# Tuning an antibody Fv against a bacterial acylphosphatase

The starting design is an antibody Fv whose VH loops sit along a helix of the target, a bacterial acylphosphatase, while its VL loops meet a neighbouring strand.

Target sequence: MSDYDSKIIRKQIRVYGSVQGVGFRYRTEHAAESVGATGWVRNDPDGSVFMEIQGTEEQIDRVFAMVSQGTYVNIEKMDAKSIPVVEDERGFHTRESLGDFWGLWHR

Starting design: VH: EVKLVESGGDLVKPGGSLKLSCAASGFDFEFSWMSWVRQTPDKRLEWVATINTDGSNTYYPDSVKGRFTISRDNAKNTLYLQMSSLKSEDTAMYYCARNLLVISPSSGYWGQGTTVTVSS VL: DIELTQSPSSLTVTAGEKVTMSCKSSQSLNLSDSDENYLTWYQQKPGQPPKLLIYWATERASGVPDRFTGSGSGRDFTLTISSVQAEDLAVYYCQNHSFTKSTFGAGTKLELK

This is the structural model for those sequences.
Amino acid sequence: MSDYDSKIIRKQIRVYGSVQGVGFRYRTEHAAESVGATGWVRNDPDGSVFMEIQGTEEQIDRVFAMVSQGTYVNIEKMDAKSIPVVEDERGFHTRESLGDFWGLWHR
Amino acid sequence: EVKLVESGGDLVKPGGSLKLSCAASGFDFEFSWMSWVRQTPDKRLEWVATINTDGSNTYYPDSVKGRFTISRDNAKNTLYLQMSSLKSEDTAMYYCARNLLVISPSSGYWGQGTTVTVSS
Amino acid sequence: DIELTQSPSSLTVTAGEKVTMSCKSSQSLNLSDSDENYLTWYQQKPGQPPKLLIYWATERASGVPDRFTGSGSGRDFTLTISSVQAEDLAVYYCQNHSFTKSTFGAGTKLELK
């Protein structure tokens, strides 16, 4: 508790490495739901995984601790950006690239 | 309170081997990325190795790759560094460190260190 | 690979003075479309391990006094101590980090007259 900020934040994150075809999206969805973080994750054509994730610093940290496990997952690089909180967001979902395009439209 | 206690440092001859241990307490070790960082006699800091939460991924600079192996035993809350083919330039204080956050891999917590001296 | 150059290598000041020290990177530490700088400052007092001071270039770690301020972006980063106190006698290191690599500067030694 003492190491974490308790306010709700939202991060836009792109993850590079051996992260597609290895269950990364599924693990992210499962981890986020288990800790109460909200948002979405998708695979992009360049081989990266792209997400928006919302929660406390502790919740987000736990998601990444959980998804960085596994023999075939290898995170090489991560770009992170703070973005505005989305009020009343529920759940964490997998998206297709087209679904994400429509999500950006309704911001 | 986060505590990291290194042990196993010793005087060894060039070409020798040594295994360092780091006992961890006061945090969820199994959910933390861990690192070894060394401080050479001229006081320079050098990153040595990083390991993810379950040991499925390990990372090393070229200077130690192939000679050092980082590992962990989550049941014992212990981090290890197996060193082989030791050289005089490996002489240093070796620190065990815990990442501050997974998304911010700064070394947020450091042990007191254990001294390795490689000398003929 | 990224190199970090700290200057000056050593400073001698009087208690209460403002101190500024520099860390310069051979490459930009801002990633495209990212607002987080991957630059960390550590304080190492004599006989102690390093201690986290500032992360992401500007964020003070828990318990770090307000007199410590991190600033800068891209290639040029600064640690400022607004009014140096006796307990600030230490070597200060900057670090660039990623999940797969890490590099430290050579340090700036702060001494008091």

Numbering runs sequentially along each chain, without an antibody scheme. Binder residues are marked VH or VL; all others are the target's. Every structure and every effect on binding here comes from computation, with nothing measured. Each mutant is built from, and compared with, the best design so far, called the reference.

## VH Phe31 to Glu, VH Val102 to His, VL Leu31 to His

Can three hydrophobic loop residues turn polar? Predicted binding is sharply reduced, and no reliable pose emerges. In the reference, VH Phe31 rests on Arg62, Ala65 and Met66, VH Val102 on Phe64 and Ala65, and VL Leu31 on Lys77 and Asp79. Polar replacements probably suit these patches poorly, though their effects cannot be separated.

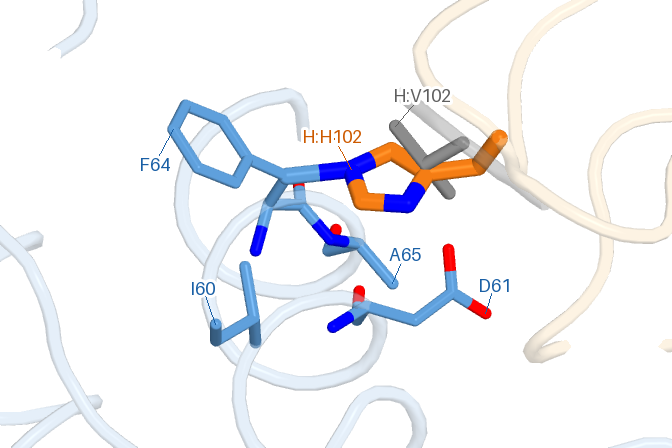
VH Val102 to His near Ile60, Asp61, Phe64 and Ala65, with the old side chain gray, the new one orange and target residues blue. These views use one predicted model apiece and draw its polar contacts as dashes; the text counts only contacts that most of the models share.

## VH Arg98 to Lys, VL Phe99 to Asp

What follows from changing both CDR3 loops? Computed binding falls steeply, leaving the pose uncertain. VH Arg98 only grazes Tyr4, and lysine keeps its charge. VL Phe99 lies against Met78, so placing an acid on that nonpolar surface is the likelier cause.

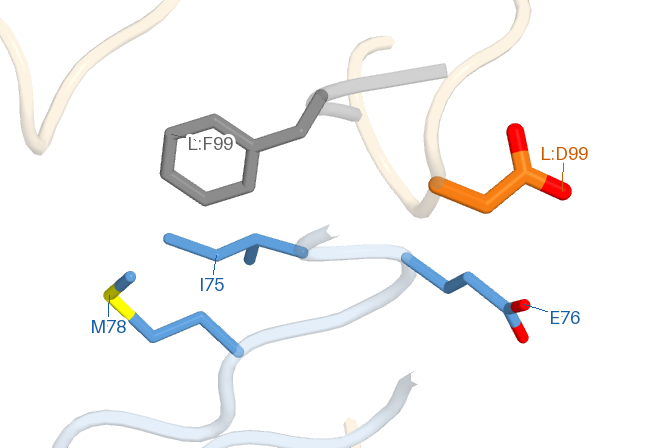
VL Phe99 to Asp, overlaid on the reference pose, near Ile75, Glu76 and Met78.

## VH Asn57 to Ile

How does a branched hydrocarbon fare in CDR-H2? It is predicted to be strongly deleterious, with no dependable pose. VH Asn57 hydrogen-bonds to the Val73 backbone and leans on Asn74. Isoleucine's side chain cannot hydrogen-bond, which may leave that backbone unsatisfied.

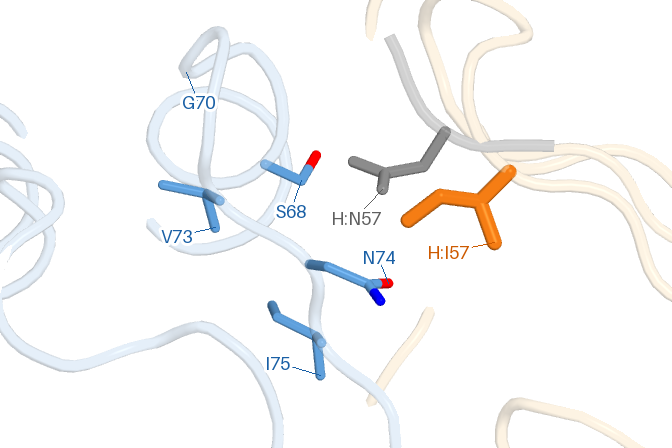
VH Asn57 to Ile beside Ser68, Gly70, Val73, Asn74 and Ile75.

## VH Ile103 to Leu

Does branching matter at this CDR-H3 position? Predicted binding is essentially unchanged. Leucine keeps the contacts with Phe64 and Met78 and adds Ile13 and Ile60, but CDR-H2 loosens at Asn74 and Ile75, perhaps offsetting the gain. The reference stays.

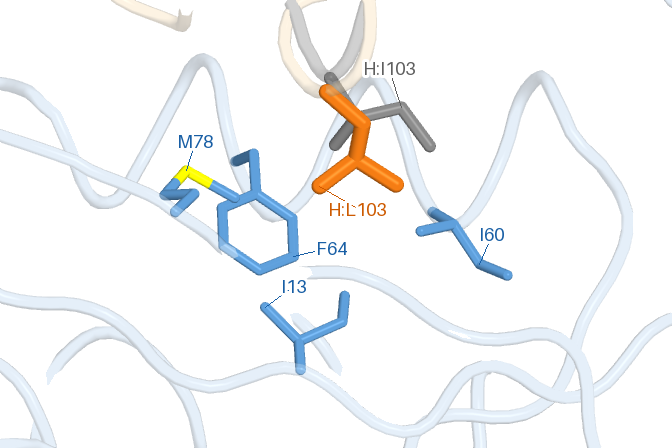
VH Ile103 to Leu among Ile13, Ile60, Phe64 and Met78.

## VL Tyr38 to Trp, VL Tyr55 to Gln

Can a CDR-L1 tyrosine and a framework tyrosine be replaced? Computed binding goes down, and the placement becomes doubtful. VL Tyr38 hydrogen-bonds to the Met78 backbone, whereas VL Tyr55 merely brushes Glu57. Trading the bonding hydroxyl for a bulkier ring may be the main cost.

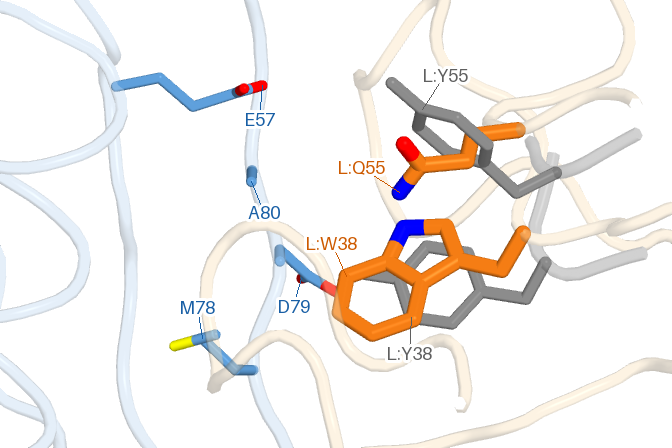
VL Tyr38 to Trp and VL Tyr55 to Gln near Glu57, Met78, Asp79 and Ala80.

## VL Phe99 to Tyr

What does an added hydroxyl do in CDR-L3? The mutation is predicted to be neutral and is not kept. The ring still covers Met78 and now reaches Ile75, while CDR-H2 loses contacts with Val73 and Asn74. Either aromatic seems to suit this nonpolar spot.

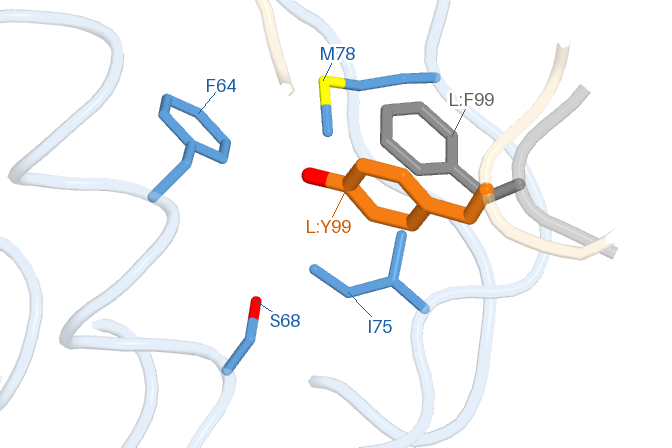
VL Phe99 to Tyr near Phe64, Ser68, Ile75 and Met78.

## VH Thr53 to Ser, VH Leu100 to Arg

What about a smaller residue in CDR-H2 and a charge in CDR-H3? Predicted binding is improved, and this mutant becomes the reference. Serine gives up threonine's packing but retains the hydrogen bonds to Gln69 and the Ala65 backbone.

VH Leu100 has no lasting contact, whereas arginine forms a salt bridge with Glu57, hydrogen-bonds to the Asp3 backbone and lies against Tyr4. VH Arg98 also gains a bridge to Glu58. Positive charge plausibly suits this acidic patch, although neither mutation is tested alone.

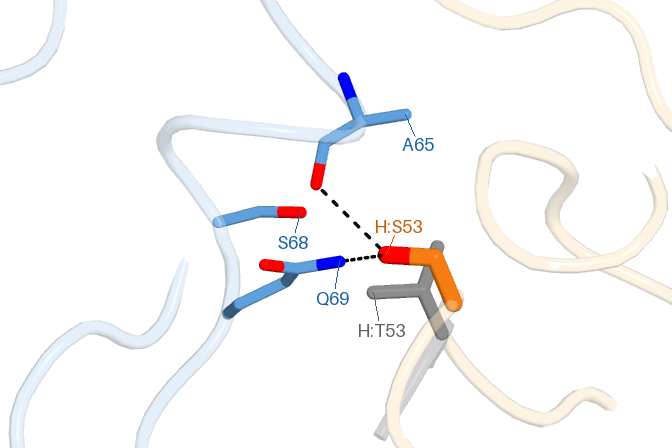
VH Thr53 to Ser beside Ala65, Ser68 and Gln69.

## VH Phe31 to Gln, VL Leu31 to Glu

Can both CDR1 loops take polar residues? The pair is predicted to be deleterious. Glutamine only skims the helix where VH Phe31 covers Arg62 and Met66. Glutamate loses VL Leu31's hold on Lys77 and Asp79, possibly repelled by the latter. Nonpolar bulk appears useful at one or both positions.

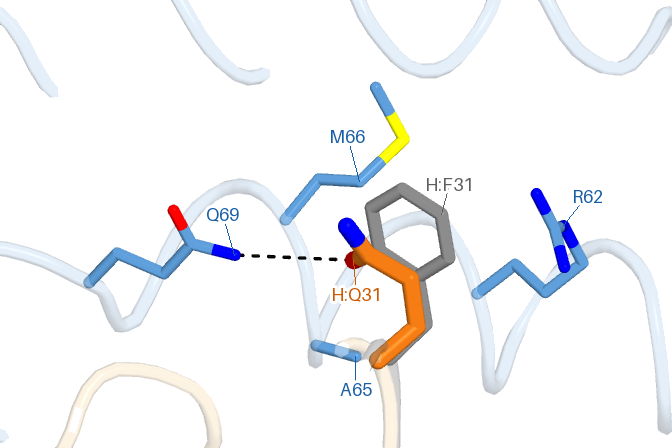
VH Phe31 to Gln near Arg62, Ala65, Met66 and Gln69.

## VH Trp33 to Leu, VH Arg98 to Val

How do smaller aliphatic residues perform in CDR-H1 and CDR-H3? Predicted binding is reduced. Leucine loses VH Trp33's hydrogen bond to Ser68 and its packing against Ala65. Valine cannot replace VH Arg98's salt bridges to Asp3 and Glu58. VH Arg100 picks up a bridge to Asp3, apparently too little to compensate.

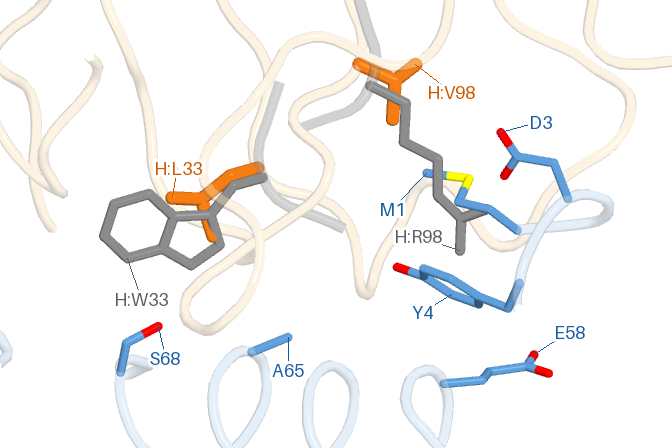
VH Arg98 to Val and VH Trp33 to Leu near Asp3, Tyr4, Glu58, Ala65 and Ser68.

## VH Leu101 to Arg, VH Val102 to Leu

Is there room for larger side chains in CDR-H3? Computed binding drops a long way. In the current reference, VH Leu101 lies on Asp61, Phe64 and Ala65, VH Val102 nestles among Ile13, Ile60, Phe64 and Met78, and both backbones hydrogen-bond to Asp61. The arginine finds no stable partner, and the leucine retains only Phe64. Both backbone bonds disappear, suggesting that the loop is dislodged.

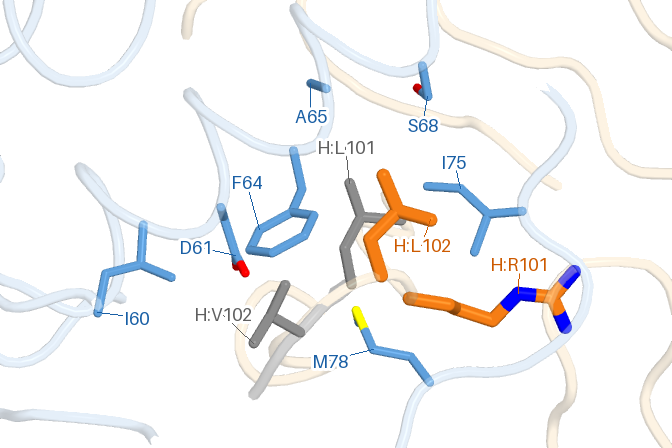
VH Val102 to Leu and VH Leu101 to Arg near Ile60, Asp61, Phe64, Ala65 and Met78.

## VH Leu101 to Phe, VL Ser34 to Ala

What happens with a ring in CDR-H3 and one less hydroxyl in CDR-L1? Predicted binding holds about level, so the reference stands. Phenylalanine keeps the backbone bond to Asp61 but leaves Phe64 and Ala65. Alanine exchanges a hydrogen bond to the Ala80 backbone for packing on Asp79. The contacts do not explain why these losses cost so little.

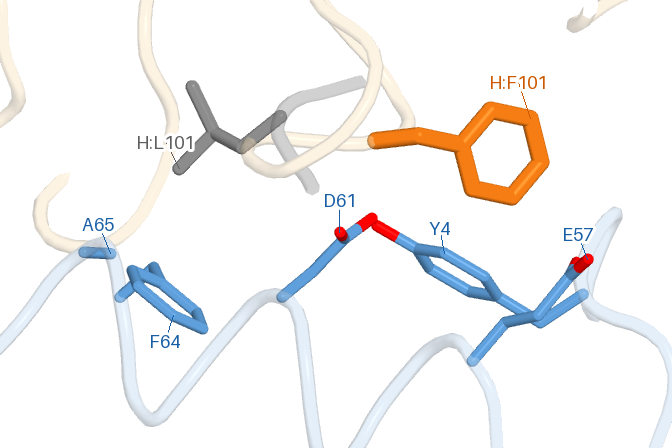
VH Leu101 to Phe near Tyr4, Glu57, Asp61, Phe64 and Ala65.

## VH Val102 to Met, VH Gly108 to Glu, VL Phe99 to Arg

How do three flexible side chains fare in the CDR3 loops? They are predicted to be highly deleterious, and no trustworthy pose results. Methionine may crowd VH Val102's pocket, glutamate brings negative charge near Asp3, and arginine replaces the ring on Ile75 and Met78. Any of these could be responsible.

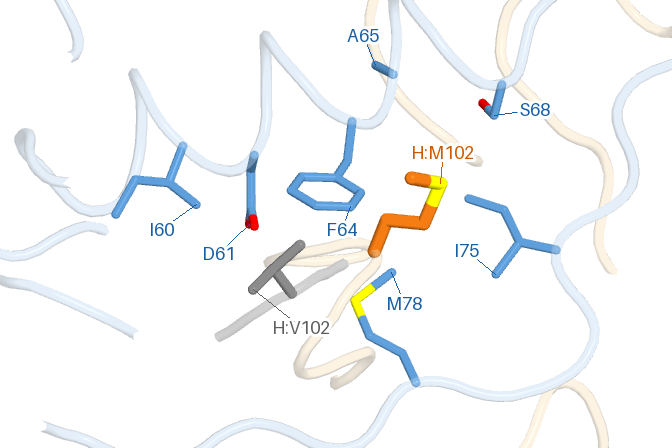
VH Val102 to Met, overlaid on the reference pose, near Ile60, Asp61, Phe64 and Met78.

## VH Asn57 to Lys

What does a long, basic side chain do in CDR-H2? Computed binding goes up, and the mutant is the new reference. VH Asn57 by now touches the target only lightly. Lysine hydrogen-bonds to the backbones of Ser68, Gly70 and Val73 and rests against Asn74. Its reach and donor group, both missing in isoleucine, probably suit the carbonyls at the helix end.

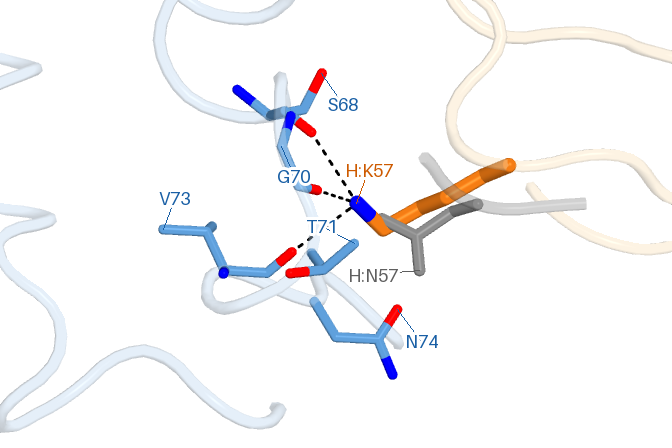
VH Asn57 to Lys beside Ser68, Gly70, Thr71, Val73 and Asn74.

## VH Asp54 to Ser, VH Ile103 to Ser, VL Asp35 to Pro

Can three loops accept compact residues? Predicted binding is reduced. VH Ser54 loses aspartate's bond to the Gly70 backbone, and VH Ser56 and VH Lys57 lose theirs too, suggesting a cooperative network. VH Ser103 adds a hydrogen bond to Asp61 but gives up packing on Lys11. Proline removes only glancing contacts with Ala80 and Lys81.

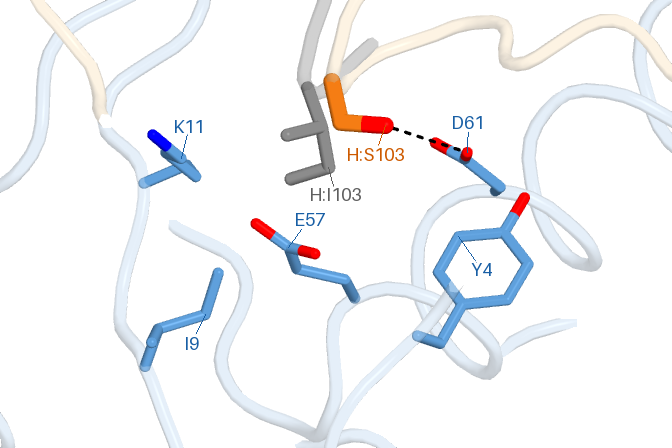
VH Ile103 to Ser near Tyr4, Ile9, Lys11, Glu57 and Asp61.

## VL Asn30 to Leu, VL Asp33 to Phe, VL Ser98 to Asp

What comes of changing three residues in CDR-L1 and CDR-L3? The combination is predicted to be beneficial and is kept. None of the original three engages the target steadily, nor do the new leucine and aspartate. VL Phe33, however, spreads across Gln12, Phe50, Asp79 and Lys81. The backbones of VL residues 32 to 34 now hydrogen-bond to Asp79, while VL Glu36 loses its bridge to Lys11. The ring probably drives the gain, though no mutant isolates it.

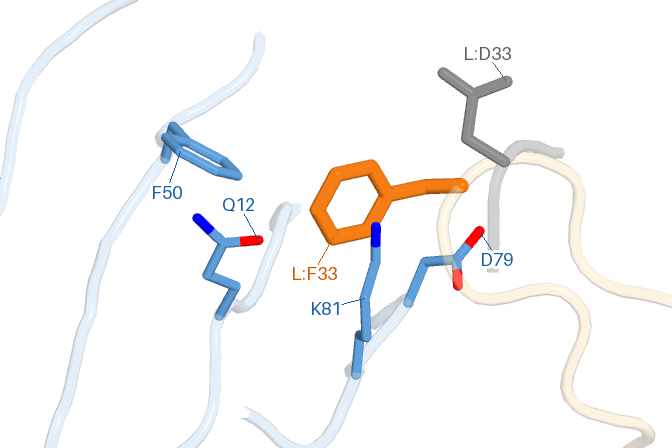
VL Asp33 to Phe against Gln12, Phe50, Asp79 and Lys81.

## The final design

The best design carries VH Thr53 to Ser, Asn57 to Lys and Leu100 to Arg, with VL Asn30 to Leu, Asp33 to Phe and Ser98 to Asp. Its predicted binding is greatly improved over the start, and its interface is modelled with confidence.

Final sequence: VH: EVKLVESGGDLVKPGGSLKLSCAASGFDFEFSWMSWVRQTPDKRLEWVATINSDGSKTYYPDSVKGRFTISRDNAKNTLYLQMSSLKSEDTAMYYCARNRLVISPSSGYWGQGTTVTVSS VL: DIELTQSPSSLTVTAGEKVTMSCKSSQSLLLSFSDENYLTWYQQKPGQPPKLLIYWATERASGVPDRFTGSGSGRDFTLTISSVQAEDLAVYYCQNHDFTKSTFGAGTKLELK

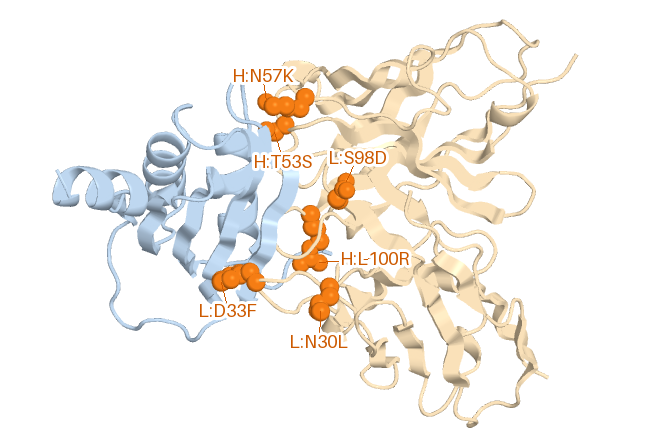
The final complex, with the target pale blue, the binder pale orange and side chains that differ from the start as orange spheres.

## What this target wants

Along the helix, the predictions favor an aromatic at VH 31 over Arg62 and Met66, tryptophan at VH 33 beside Ser68, and nonpolar residues at VH 101 and 102 whose backbones bond to Asp61. Valine is the safest choice at VH 102, since every mutant enlarging it fares poorly, though always alongside other mutations.

They also favor arginines at VH 98 and 100 facing Asp3, Glu57 and Glu58, and hydrogen bonding at the helix end from VH Asp54 and especially VH Lys57. On the strand side, they favor VL Leu31, VL Tyr38 and aromatics at VL 33 and 99.

Avoid isoleucine at VH 57. With less certainty, because the mutations come in groups, avoid polar replacements at position 31 of either chain and charges at VH 101 or VL 99.